User: The target is the DUF2922 domain-containing protein from Moorella thermoacetica: MPTKRLELIFQNAAGRRTTLVIQEPRENLTEADVRAAMDLILARNIFTSPGGDLTAITGARIVTRDVTDIIAS

The starting design is a 92-residue minibinder: EEEEEEEEDDEKVEEVVDIIAELVEEREEDEDINALVQAMVNIAKSAKLSRKQFEKVFRRILKRLRKNGKPYLIERVEVIFLVIFILLFPDP

Modelled complex:
């Protein structure tokens, strides 16, 4: 079965990107759900990075990994 | 007769509470909190906790943080749990 990871991509104070990875997010996530989680992270300032505090949402994406074994072990 | 089932549920929850509480308390300094969030997510998935079991974990960790005099961690822990509830557990 394919596996999924959710990448939450933020900008930090240094202008660089910081990505939070959530493995196997729940099904049926909406943009509103993801935005609510990211807004909560920004508003409460719970992340610290080498480039300073997170300042903005850059984006979010789901990456799907599908593995088919040609030779099983 | 039902006492064994309740004790097993509490034992699993308490085991997870111990693991997460240690992780949270070790990260008093401004380290990469992403590692803490990922560890908590991994623990929740690995233990196969239900939403209700994870709610118990959440409440017990907050109680410990109050007792240990670490109120500055409570807000961060609340946010991390809320994010996990949004992203990992089905919304009814």
């Amino acid at each position: 079965m394919p596996t999924k990871r959710l990448e939450l991509i933020f900008q930090n104070a240094a202008g660089r990107r910081t990505t939070l990875v959530i493995q196997e997010p729940r099904e049926n996530l909406t943009e509103a759900d993801v935005r609510a989680a990211m807004d909560l992270i920004l508003a409460r300032n719970i992340f610290t990075s080498p480039g300073g505090d997170l300042t903005a949402i850059t984006g979010a994406r789901i990456v799907t990994r599908d593995v088919t074994d040609i030779i099983a072990s | 007769e039902e006492e064994e089932e309740e004790e097993e549920d509490d034992e699993k929850v308490e085991e997870v509470v111990d693991i997460i509480a240690e992780l949270v308390e070790e990260r008093e300094e401004d380290e990469d909190i992403n590692a803490l969030v990922q560890a908590m997510v991994n623990i929740a998935k690995s233990a196969k906790l239900s939403r209700k079991q994870f709610e118990k974990v959440f409440r017990r960790i907050l109680k410990r943080l109050r007792k240990n005099g670490k109120p500055y961690l409570i807000e961060r822990v609340e946010v991390i749990f809320l994010v996990i509830f949004i992203l990992l557990f089905p919304d009814p």

Where do they meet?

Advisor: Binder helices 2 and 4 cover a hydrophobic target patch that includes L20, I22, L40, I41, I46 and F47, bordered by E24, R26 and R44. All structures and effects here are a structural model's predictions, plausible but not experimentally verified.

User: What does E14D+N34G do to the binder?

Advisor: E14 makes no lasting contact, while N34 rests on target L20 and F47. Predicted binding is essentially unchanged. G34 only grazes those residues, suggesting that the asparagine contributes little.

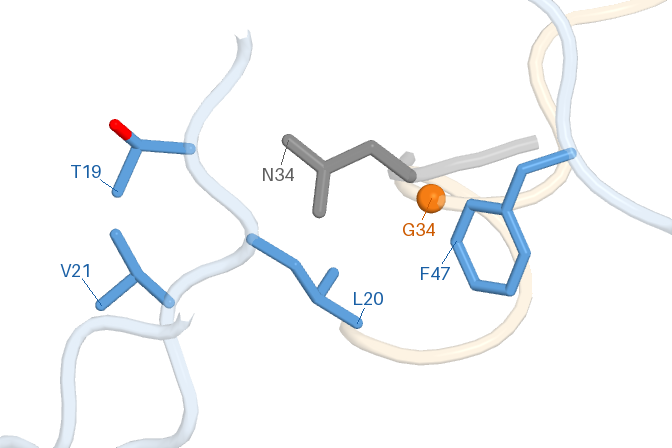
N34G near target T19, L20, V21 and F47, with the old side chain gray, the new orange and target residues blue. In every panel, a dashed line is a polar contact in that particular model; the text follows the consensus of the predictions, so the two can differ.

User: And N34G+D91P?

Advisor: This pairs the same glycine with a mutation at D91, which brushes target R26. Again, predicted binding holds level. P91 still brushes R26, and binder V37 and E75 gain contacts with target F47 and R44, to no evident benefit.

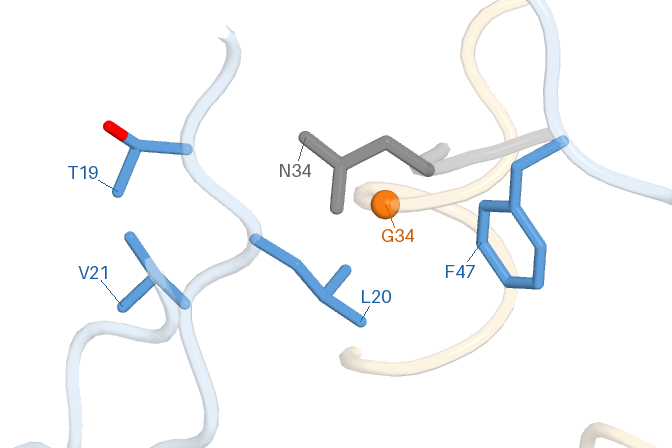
N34G beside target T19, L20, V21 and F47.

User: What about I86S+D91W?

Advisor: I86 lies against target D33 and A37, and its backbone hydrogen-bonds to R26, which D91 skims. The pair is predicted to impair binding. S86 keeps only the backbone bond, and W91 has no steady partner. Lost packing is a plausible cause, though tryptophan may contribute.

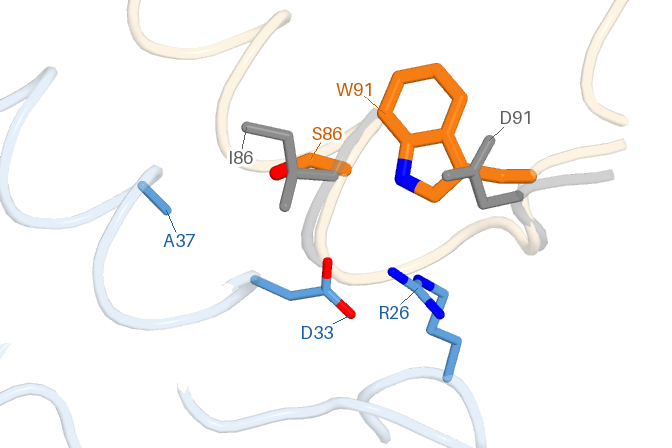
I86S+D91W with target R26, D33 and A37.

User: How does D30Q+V79M fare?

Advisor: D30 is off the interface, whereas V79 nestles against target L40, R44 and I46. These mutations are predicted to impair binding. M79 trades L40 for I41 and F47, and binder V83 loses target A37, so the longer side chain may shift helix 4.

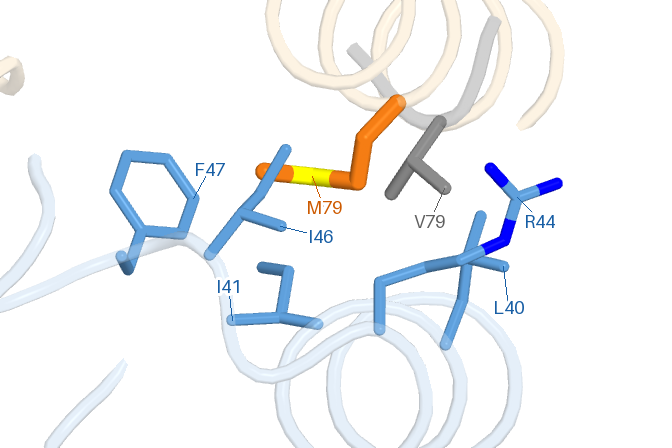
V79M among target L40, I41, R44, I46 and F47.

User: And D30N+Q38I?

Advisor: Only Q38 reaches the target, lightly, at V21. No real change in binding is predicted. I38 stays just as peripheral, although binder V41 gains target I22.

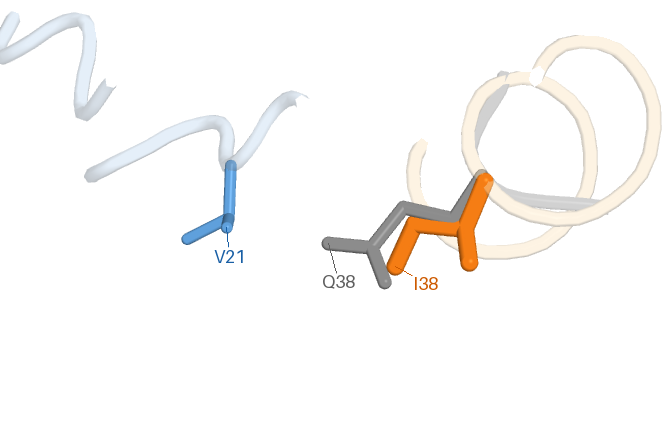
Q38I beside target V21.

User: What happens with E75A+D91M?

Advisor: E75 and D91 graze target R44 and R26, respectively. Modelled binding stays about the same. A75 loses contact and M91 remains marginal, so neither acid seems important in this design.

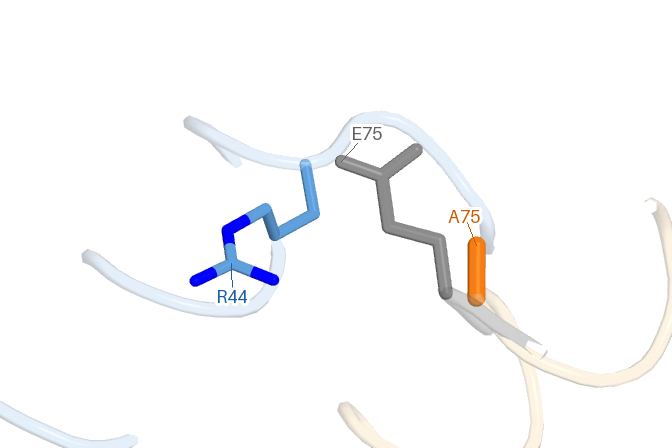
E75A near target R44.

User: And K45R+R76A?

Advisor: K45 lies along target E24 and hydrogen-bonds to its backbone, while R76 brushes target I46. The predicted effect is neutral. R45 reproduces lysine's contacts, as a similarly long, basic residue might, and A76 settles against I46.

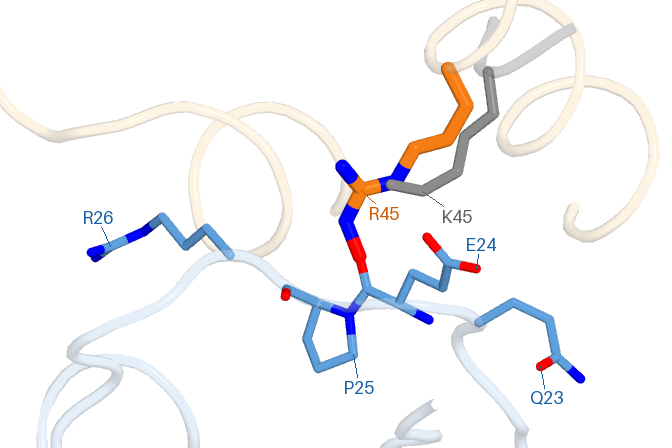
K45R with target Q23, E24, P25 and R26.

User: What does V37L+F58A do?

Advisor: V37, on helix 2, contacts target L20, and F58, on helix 3, has no steady target partner. This round is predicted to improve binding greatly, and the variant becomes the parent sequence, the base for further mutations. L37 reaches target I22 and F47, although binder V83 loses target A37. Leucine's extra carbon probably fills this hydrophobic patch better, but its effect cannot be separated from that of F58A.

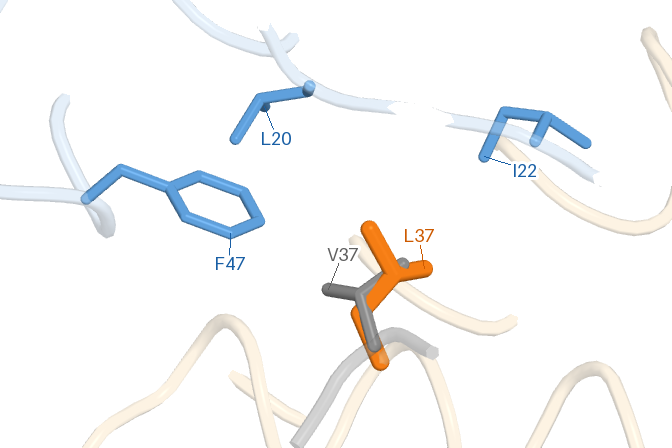
V37L among target L20, I22 and F47.

User: How about Q38D+E78M?

Advisor: In the new parent sequence, Q38 hydrogen-bonds to the backbone of target V21, and E78 forms a salt bridge with target R44. The change is predicted to impair binding. D38 merely skims target Q23, and M78 skims R44, so the missing polar bonds are a likely cause.

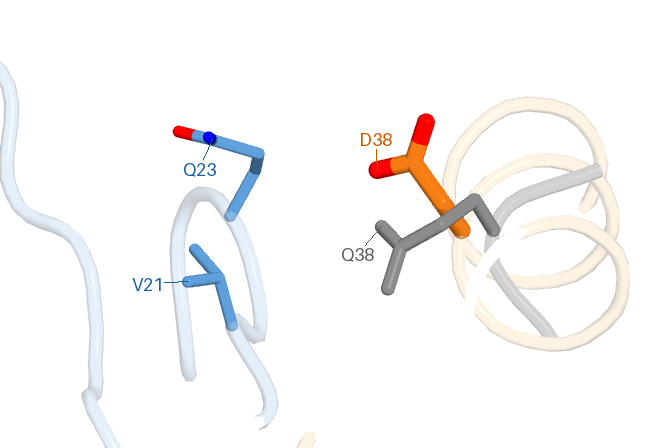
Q38D near target V21 and Q23.

User: And I86M+F89W?

Advisor: I86 touches target D33, A36 and A37, and both binder residues bond to target R26 through their backbones. Impaired binding is predicted. Those bonds survive, but M86 loses D33 and binder V79 loses target L40, perhaps because helix 4 sits less snugly.

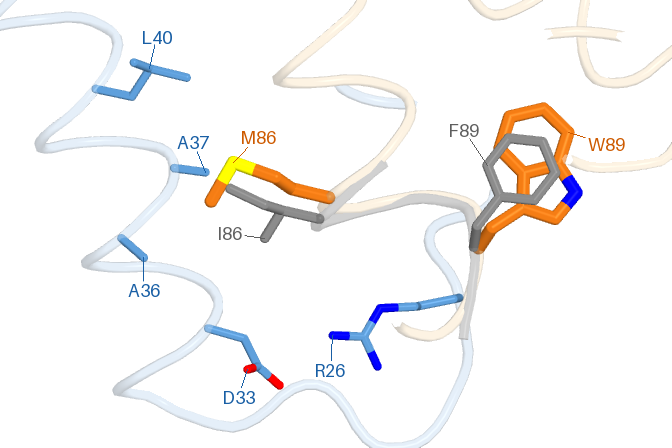
I86M+F89W with target R26, D33, A36, A37 and L40.

User: What about V83I+D91P?

Advisor: V83 contacts target I41. D91 forms a salt bridge with target R26 but lies near the like-charged target D33. Together the mutations are predicted to improve binding, and both join the parent sequence. I83 adds target F47, while P91 gives up the bridge and the repulsion. An earlier round containing D91P was neutral, which hints that fuller packing at 83 matters, though the background differed.

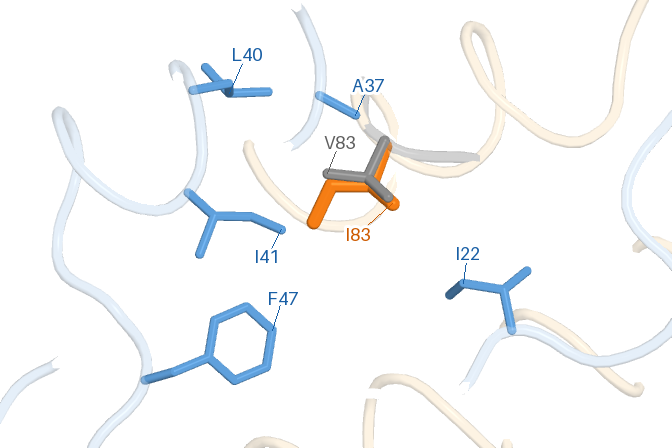
V83I among target I22, A37, L40, I41 and F47.

User: And I84L+F89Y?

Advisor: I84 has no stable target contact, and F89 offers its backbone to target R26. This pair is predicted to impair binding. Y89 keeps that bond, L84 grazes target I22, and binder I83 swaps target F47 for A37 and L40. That shift may be responsible, but the contacts give no clear explanation.

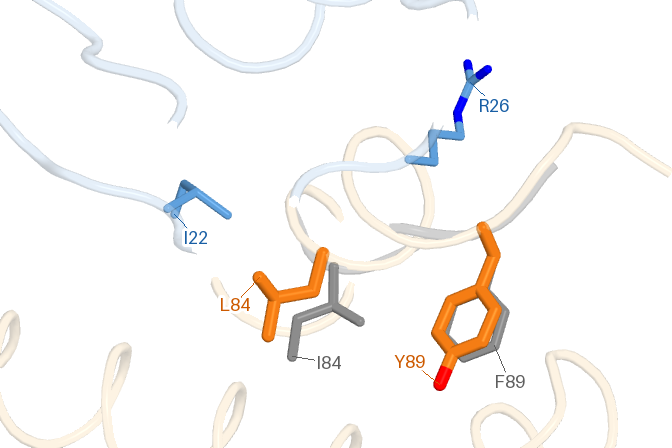
I84L+F89Y near target I22 and R26.

User: What comes of L37Y+F89N?

Advisor: L37 sits against target I22 and F47, and F89 has its backbone bond to target R26. The combination is predicted to impair binding severely. Y37 keeps leucine's contacts and adds target L20 and a hydrogen bond to the V21 backbone, but N89 hardly reaches R26. The lost bond, tyrosine's bulk or both may outweigh those gains.

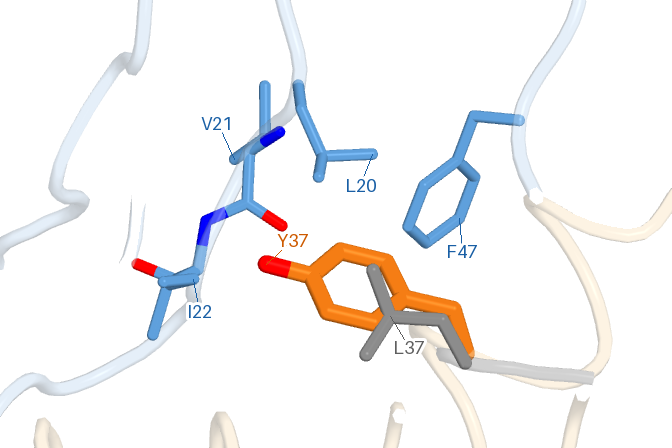
L37Y among target L20, V21, I22 and F47.

User: And L37Y+E75N?

Advisor: L37 starts from the same contacts, and E75 now has a salt bridge with target R44. This too is predicted to impair binding, though less sharply. Y37 bonds to target V21 but loses I22, and N75 holds R44 by a hydrogen bond instead. Both rounds suggest that tyrosine fits poorly, though neither isolates it.

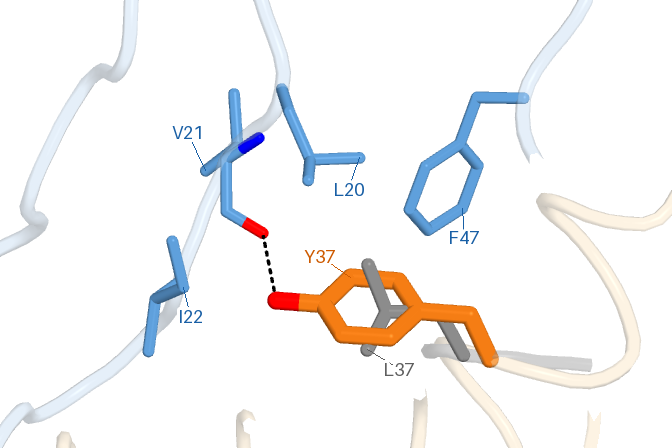
L37Y beside target L20, V21, I22 and F47.

User: How does K45L+E78N compare?

Advisor: K45 lies along target Q23 and E24, bonding to the Q23 backbone, and E78 pairs with target R44. Binding is expected to stay much the same. L45 retains the packing without the bond, and N78 scarcely meets R44. Binder E75 may make the bridge from 78 dispensable.

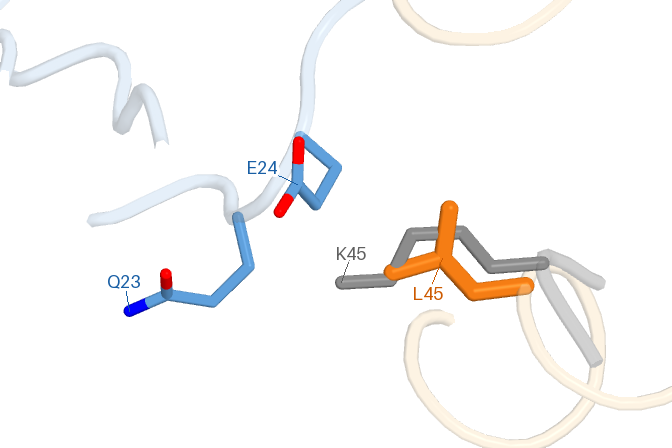
K45L with target Q23 and E24.

User: And I86W+L87R?

Advisor: I86 rests on target D33 and A37, and L87 sits among target L6, I22, L29 and A37. Both backbones bond to target R26. These mutations are predicted to impair binding greatly. The variant cannot be placed reliably, so its contacts are unknown. Burying a charge in a hydrophobic pocket is probably costly, and tryptophan may add crowding.

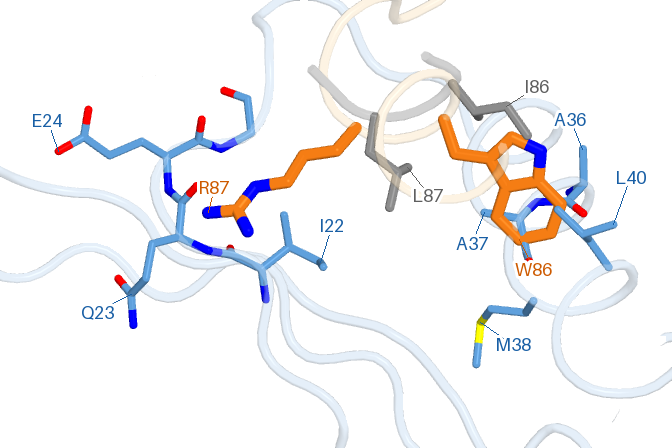
I86W+L87R overlaid on the parent sequence's pose, near target I22, P25, A36, A37 and L40.

User: What about K45Y+L88Y?

Advisor: K45 engages target Q23 and E24, while L88 brushes target I22 and R26. The prediction is impaired binding. Y88 lies against target I22, E24 and P25 and bonds to the Q23 backbone, but Y45 keeps only E24, and binder L37 loses I22. The new contacts may displace more useful ones.

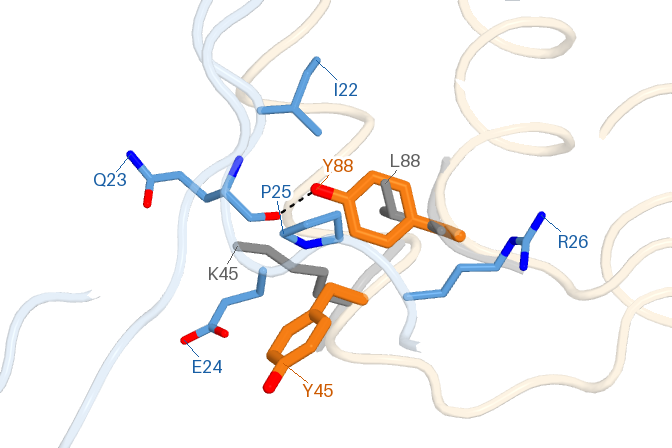
K45Y+L88Y with target I22, Q23, E24, P25 and R26.

User: Which design comes out best?

Advisor: V37L+F58A+V83I+D91P is predicted to improve binding greatly over the start, and its interface is modelled with confidence: EEEEEEEEDDEKVEEVVDIIAELVEEREEDEDINALLQAMVNIAKSAKLSRKQFEKVARRILKRLRKNGKPYLIERVEVIFLIIFILLFPPP

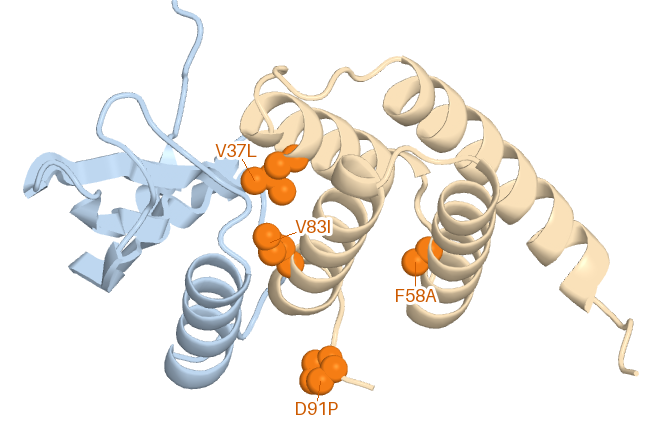
The final complex, with the target pale blue, the binder pale orange and side chains that differ from the start as orange spheres.

User: What does this target want from a binder?

Advisor: The predictions favor branched aliphatic side chains at the center. On helix 2, binder I33 and L37 cover target I22, I46 and F47. On helix 4, V79, L82 and I83 cover target L40, I41, I46 and F47, while I86 rests on target A37 and L87 fills the neighboring pocket.

At the rim, they favor backbone bonds from binder 86, 87 and 89 to target R26, a glutamine at 38 reaching target V21, and an acid near target R44. Binder position 45 appears to tolerate lysine, arginine or leucine.

They disfavor variants with tyrosine at 37 or at 45 and 88, methionine at 79, arginine at 87, or the replacements tried for I86 and F89. Because the mutations came in pairs, each of these preferences is an inference.